# Design review: a helical minibinder against a bacterial HTH-domain protein

The binder covers a surface where exposed hydrophobic side chains lie among acidic ones, with helices from both ends of the target's chain contributing. The target is a predicted bacterial transcription regulator containing a helix-turn-helix (HTH) domain, and the binder has 66 residues and three helices.

Target sequence: MTIKPIKNDDDLTLAFIALEKVFQAENGTRQADERDILLALIEHYESKHYPIPHADPVSAIYFAMEQQGLSRDELTPYLGAKSKISEILNGKRPLSLSMIKRLHKGLKIPYESLLA

Starting binder: MSKEERRYQVRIGLRLLALFIKNPDGTDKEDIKQLMTGIRKAREGKLSDKEFVDLLSKMIEKIESN

Folding the sequences together gives this model.
């Protein structure tokens, strides 16, 4: 199967069809590499062509911190070690599913803000 | 829903899909398939706005059980 750049919405549809064939691939296989590449291409295309101007997870975290009087160190229960907190708040590391769950439950941040 | 709101919902769906695929032990394979199919149909205009929003809401609730 040939990986192609996504240049338009038709290419995006083909990328989804290709992803459907490999999404269950076992890690460490060629098909899992294809899955990971397809996901990256799809996400890049969507973020570039359909930006979400008001939905930023890091901004949502900062807002919750301000509303609740929290320092960076107090994010440990949600984000883990100091280095992970720094990387997330600087945009260098994406939120994991478990982090999103903990932030929502503990800080009452809407899932939609965290998934942006 | 508006075009802008539809785009936002598609982006939420894509983010959920990536997170579910990357967390296979905590996710039901059928849910991943439903989400993937739903996103594609929503983009093609083959799924109503209500059906798509309901699908996303259901998948967001699954985060709590994962």
């Amino acid at each position: 199967m040939t990986i192609k750049p996504i240049k338009n919405d038709d290419d995006l549809t083909l990328a989804f069809i290709a992803l459907e064939k490999v999404f269950q691939a076992e890690n460490g296989t060629r098909q899992a590499d294809e899955r990971d590449i397809l996901l990256a291409l799809i996400e890049h295309y969507e973020s570039k062509h359909y930006p979400i101007p008001h939905a930023d997870p890091v901004s949502a975290i900062y807002f919750a911190m301000e509303q609740q009087g929290l320092s960076r160190d107090e994010l440990t229960p949600y984000l883990g070690a100091k280095s992970k907190i720094s990387e997330i708040l600087n945009g260098k590391r994406p939120l994991s599913l478990s982090m999103i769950k903990r932030l929502h439950k503990g800080l009452k941040i809407p899932y939609e803000s965290l998934l942006a | 829903m508006s075009k802008e709101e539809r785009r936002y919902q598609v982006r939420i769906g894509l983010r959920l899909l990536a997170l579910f695929i990357k967390n296979p032990d905590g996710t039901d394979k059928e849910d991943i398939k439903q989400l993937m199919t739903g996103i594609r149909k929503a983009r093609e205009g083959k799924l109503s706005d209500k059906e798509f929003v309901d699908l996303l809401s259901k998948m967001i609730e699954k985060i709590e059980s994962n």

Every structure here is computed, and every verdict on binding is a prediction drawn from a modeled interface rather than a measurement. Each step mutates the running best, initially the starting binder. Mutations and bare position numbers refer to the binder; residues with three-letter names are the target's unless marked otherwise.

## 1. L17K, K33E, R40K

Binder Leu17 in helix 1 grazes Phe16 and Leu19. In helix 2, binder Lys33 rests on Phe23 and binder Arg40 pairs with Glu20. The mutant complex is predicted to be looser than the running best's, and the mutations are dropped. No reliable pose emerges, so a penalty for placing charge beside hydrophobic residues is only a guess.

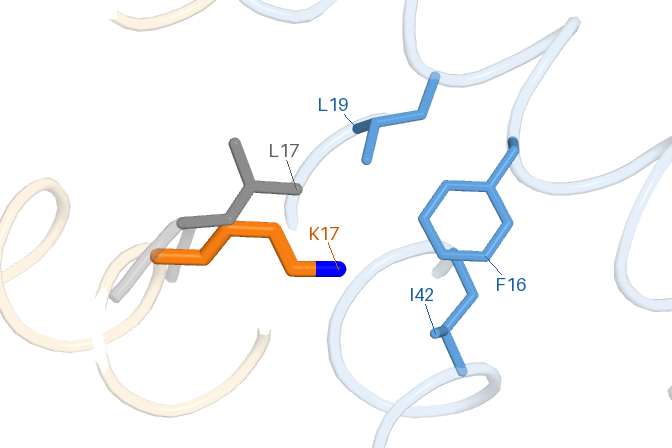
L17K, overlaid on the earlier pose near target Phe16, Leu19 and Ile42, with the old side chain gray, the new orange and the target's residues blue. In every panel, a dashed line is a polar contact in that particular model; a bond that most other predictions lack is treated as absent in the text.

## 2. R11W, L14R, I39L

Binder Arg11 lies against Glu46, Ser47 and Ile52 and hydrogen-bonds to Tyr50's backbone; positions 14 and 39 both cover Phe16. Predicted affinity declines, so the running best stands. The variant cannot be placed confidently, though tryptophan would plausibly struggle to reproduce arginine's hydrogen bonding.

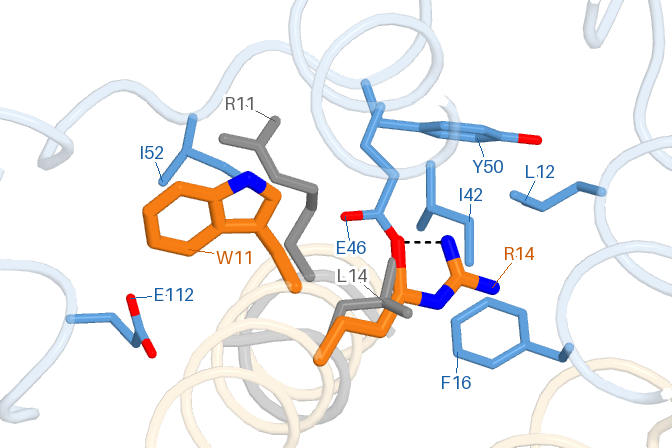
R11W and L14R near target Phe16, Glu46, Tyr50 and Ile52.

## 3. L16A, M36R, I39W

Binder Leu16 touches Leu115, binder Met36 spans Leu19, Glu20 and Phe23, and binder Ile39 meets Phe16. Modeled binding worsens, and the set is discarded. The pose is uncertain; changing the size or charge of these hydrophobic side chains may spoil their fit.

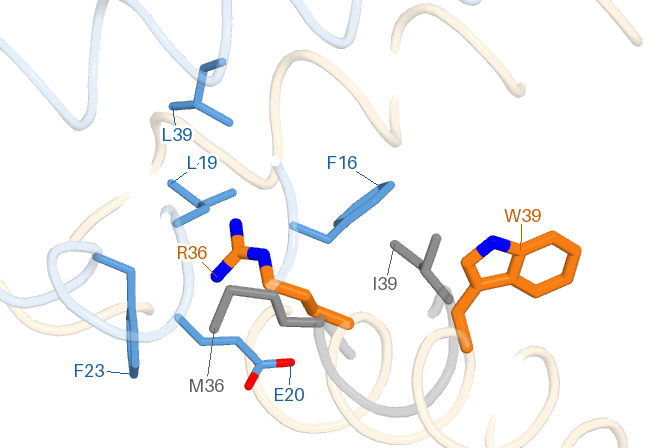
M36R and I39W, overlaid on the earlier pose near target Phe16, Glu20 and Phe23.

## 4. S65D

Binder Ser65, in the C-terminal tail, has no stable contact. With aspartate there, the predicted grip tightens greatly, making this the running best. The new carboxylate forms a salt bridge with Lys101, probably anchoring the tail. The pose also shifts, adding bridges from helix 1 to Asp9 and Glu46 that may contribute.

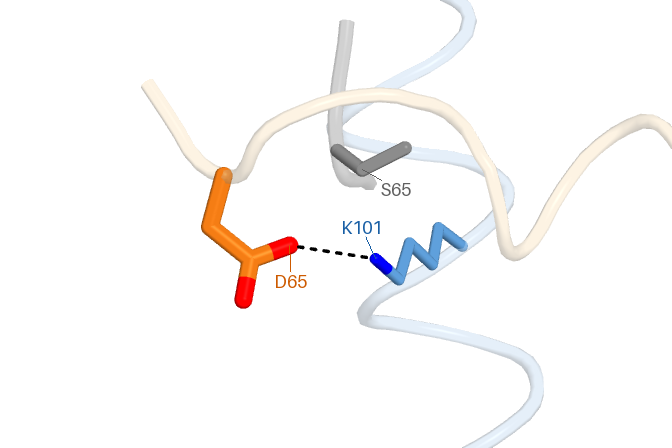
S65D beside target Lys101, with the old binder overlaid on the new pose.

## 5. I32Q, I63V, E64P

Binder Ile32 leans on Phe23. In the tail, position 63 contacts Leu97 and Lys101, while 64 skims Ser98. Of the two designs, the variant is the better predicted binder and is carried forward. Its glutamine hydrogen-bonds to Gln24, valine preserves the old contacts, and proline makes only glancing ones. The added bond or a stiffer tail could be responsible.

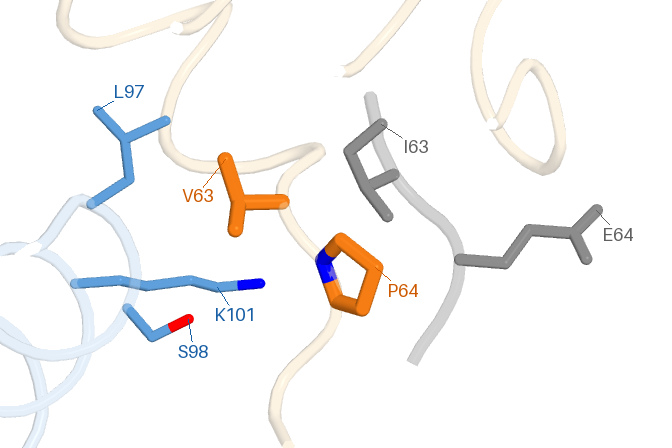
I63V and E64P near target Leu97, Ser98 and Lys101, with the old binder overlaid on the new pose.

## 6. Y8F, K29H, E61L

Binder Tyr8 touches Pro53 and Leu115, and binder Lys29 meets Gln24. In helix 3, binder Glu61 pairs with Lys105 and hydrogen-bonds to Tyr111. These mutations weaken computed affinity and are not kept. Phenylalanine moves to Ile52 and Glu112, and histidine retains Gln24. Leucine loses Lys105 and Tyr111, a plausible cost of removing the carboxylate.

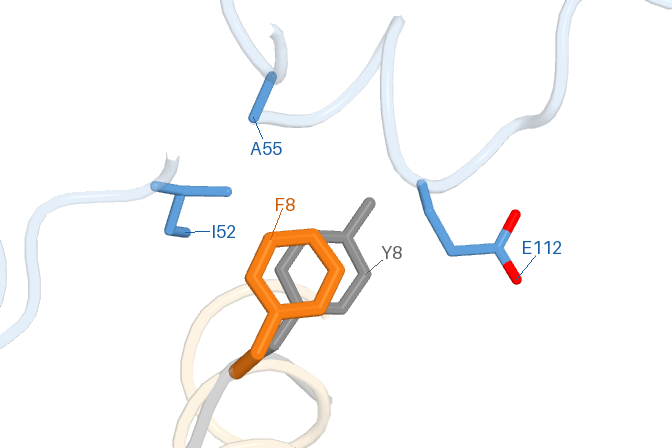
Y8F near target Ile52 and Glu112, with the old binder overlaid on the new pose.

## 7. R15L, I60T

Binder Arg15 rests on Leu97, and binder Ile60 nestles among Ile100, Lys101, Tyr111 and Leu115. The resulting complex is expected to be looser, so the running best stays. Leucine reaches Glu112 and Leu115, while threonine keeps only Tyr111, suggesting that a small polar residue underfills this largely hydrophobic site.

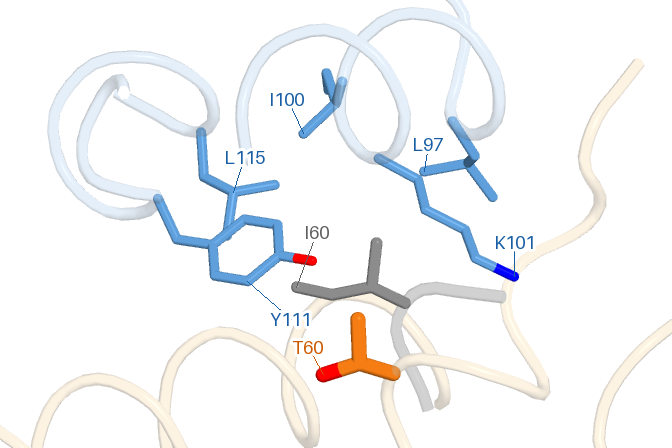
I60T among target Ile100, Lys101, Tyr111 and Leu115.

## 8. L14R, M36E, R43Y

Binder Leu14 covers Phe16 and Ile42, binder Met36 spans Leu19, Glu20 and Phe23, and binder Arg43 touches Leu12 and Phe16. Predicted affinity falls steeply, and the variant is dropped. Arginine gains a bridge to Glu46 and tyrosine a hydrogen bond to Thr13, but glutamate loses Leu19 and sits close to Glu20. Repulsion there may outweigh the gains.

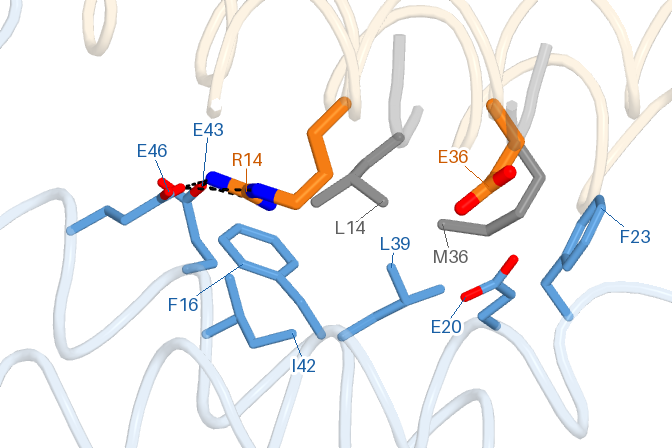
L14R and M36E near target Phe16, Glu20, Phe23 and Glu46.

## 9. I12W, R15S, R43I

Binder Ile12 contacts Leu97 and Leu115; the arginines at 15 and 43 lie on Leu97 and on Leu12 and Phe16, respectively. Modeled binding worsens sharply, and nothing is kept. Tryptophan adds Ile100, but serine scarcely reaches Leu97 and isoleucine loses Leu12. Shortening both arginines may cost more than the ring supplies.

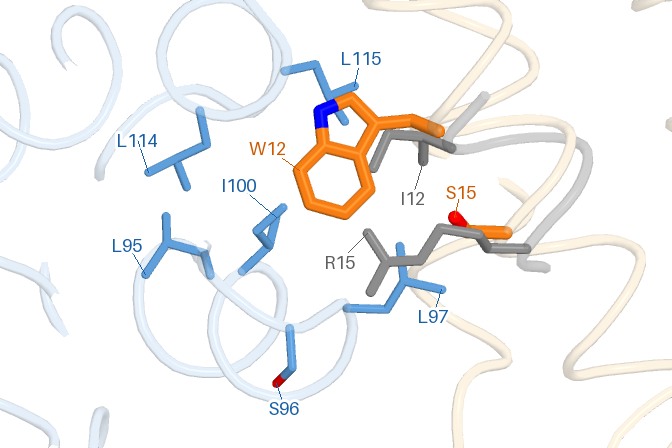
I12W and R15S near target Leu97, Ile100 and Leu115.

## 10. R11K, Q32E, E61L

Binder Arg11 bonds to Glu43 and Tyr50's backbone, position 32 to Gln24, and position 61 to Lys105 and Tyr111. So altered, the binder has a looser predicted grip and is set aside. The Glu43 and Gln24 links survive, but lysine misses Tyr50 and leucine again gives up Lys105 and Tyr111. Either loss could explain the decline.

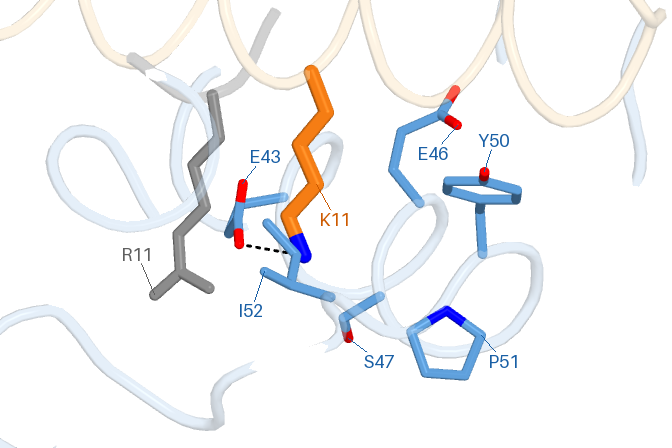
R11K near target Glu43, Ser47, Tyr50 and Ile52.

## 11. E5D, Y8R, L56W

Binder Glu5 touches Ala116 near the like-charged Asp56, and positions 8 and 56 both contact Leu115. Neither design is predicted to bind better, so the running best remains. Aspartate disengages, arginine settles on Ile52, and tryptophan covers Tyr111 and Glu112. Reduced repulsion and fresh packing may offset the lost contacts.

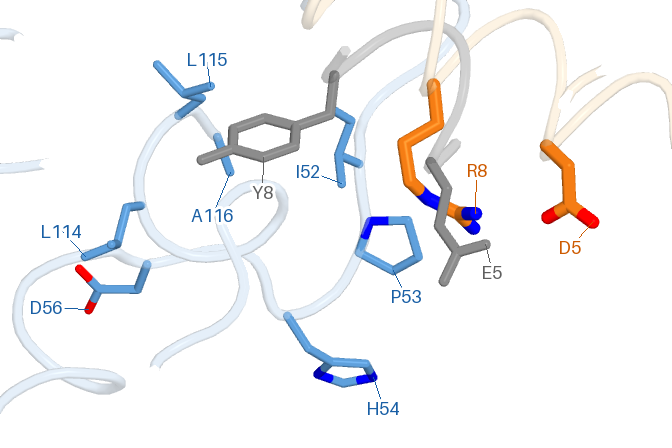
Y8R and E5D near target Ile52, Asp56, Leu115 and Ala116.

## 12. R7H, V10I, S57D

Binder Arg7 bridges to Asp9 and Glu46 and bonds to Tyr50; position 10 touches Phe16, and 57 touches Tyr111. The mutations improve computed affinity and are adopted. Histidine hydrogen-bonds to Glu46 and lies against Tyr50, while binder Lys3 picks up Asp9. The other two keep their partners. A snug ring or fuller coverage of Phe16 may help, but neither is isolated.

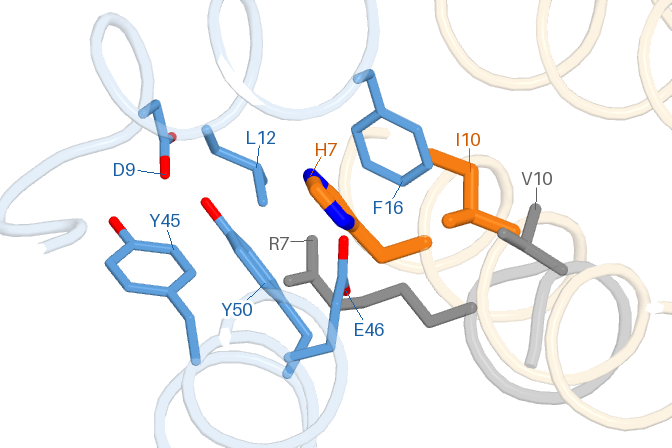
R7H and V10I near target Asp9, Phe16, Glu46 and Tyr50.

## 13. L19M, V53F

Binder Leu19 in helix 1 sits on Leu97, and binder Val53 in helix 3 brushes Glu112. The mutant complex is predicted to be tighter and becomes the running best. Methionine contacts both Ser96 and Leu97, and phenylalanine presses against Glu112. Both plausibly benefit from longer reach.

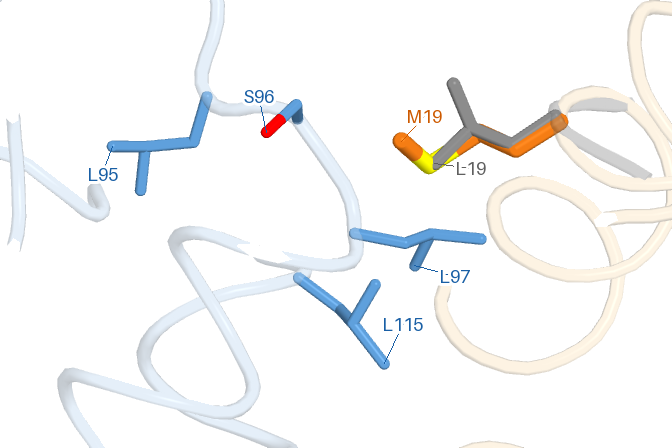
L19M beside target Ser96 and Leu97.

## 14. E4F

Binder Glu4, early in helix 1, makes no lasting contact. Predicted affinity shows no real departure from the running best, which is retained. Phenylalanine finds no partner either, suggesting that the position lies outside the interface.

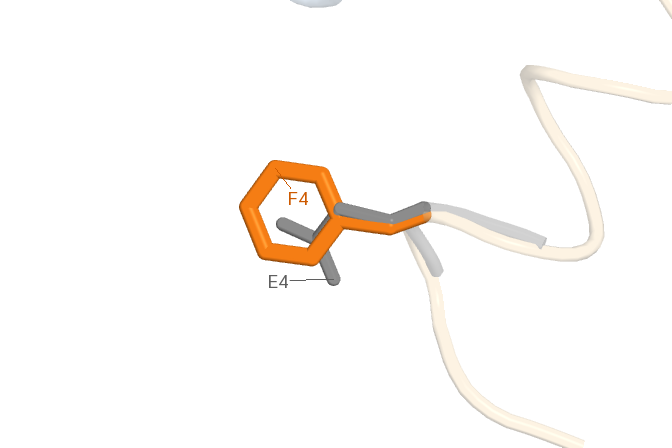
E4F, with no target residue near enough to draw.

## 15. I10L, R15L, Q32W

Binder Arg15 now pairs with Glu43 and hydrogen-bonds to the backbones of Leu115 and Ala116. Position 10 meets Phe16, and 32 grazes Phe23 and Gln24. Modeled binding worsens greatly, and the set is rejected. Position 10 keeps Phe16 and tryptophan adds packing, but leucine at 15 merely brushes Leu97. Losing arginine's polar network is the likeliest cause.

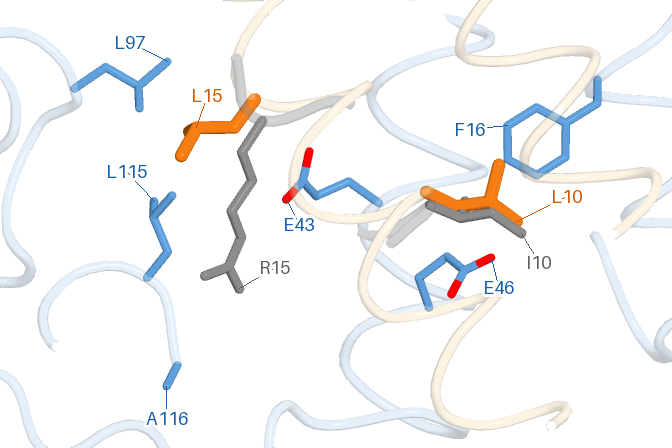
R15L and I10L near target Phe16, Glu43, Leu115 and Ala116.

## 16. L17F, R43M

Binder Leu17 touches Phe23, and binder Arg43 lies along Phe16. The mutations loosen the predicted grip and are dropped. Both replacements keep those partners, with phenylalanine adding Arg35 and Leu39 and methionine adding Thr13. The contacts do not explain the decline.

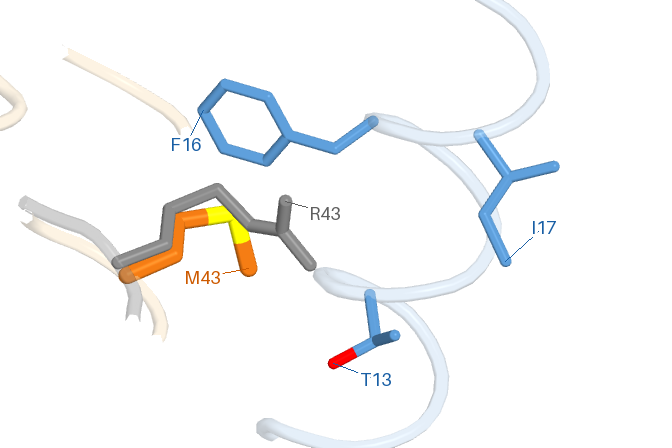
R43M near target Thr13, Phe16 and Ile17.

## 17. A18S

Binder Ala18 in helix 1 has no consistent partner. Between variant and running best, the prediction favors neither, so alanine stays. Serine only skims Leu39, apparently giving its hydroxyl little to do.

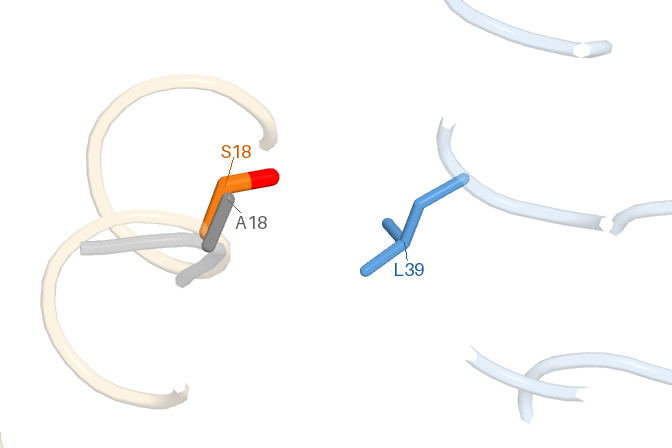
A18S near target Leu39.

## The resulting design

The overall best is the step 13 design, carrying R7H, V10I, L19M, I32Q, V53F, S57D, I63V, E64P and S65D. It is predicted to bind far better than the start, with a confidently modeled interface.

Final binder: MSKEERHYQIRIGLRLLAMFIKNPDGTDKEDQKQLMTGIRKAREGKLSDKEFFDLLDKMIEKVPDN

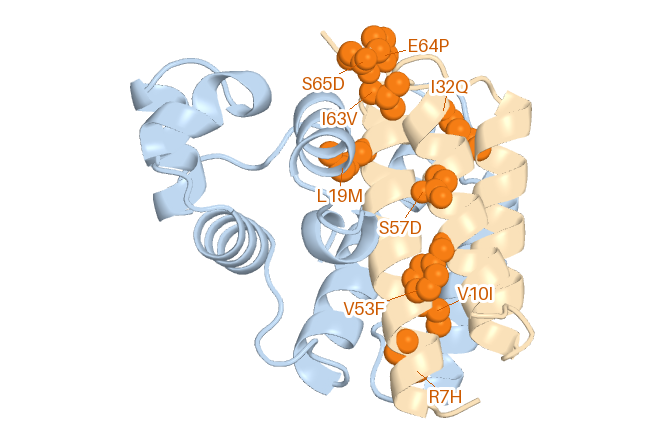
The final complex, with the target pale blue, the binder pale orange and side chains changed from the start as orange spheres.

## What this target wants

The predictions favor hydrophobic packing bordered by matched charges. The clearest preference is aspartate at binder position 65, facing Lys101, the only gain traced to a single mutation. Grouped mutations also support glutamate at 61 for Lys105, and arginines at 11 and 15, which reach both Glu43 and the target's backbone. Lysine at 3 and arginine at 40 complement Asp9 and Glu20, while histidine at 7 suits Glu46 and Tyr50.

For packing, the models favor aliphatic residues at 10, 14 and 39 around Phe16, methionine at 36 against Phe23 and at 19 against Leu97, isoleucine at 60 on Tyr111, and phenylalanine at 53 beside Glu112.

They disfavor an acid at 36 near Glu20, arginine at 14, threonine at 60, leucine at 61, and replacing the arginines at 11, 15 or 43, although each warning comes from mutations made together. Extra contacts from a bulky side chain do not by themselves ensure better predicted binding.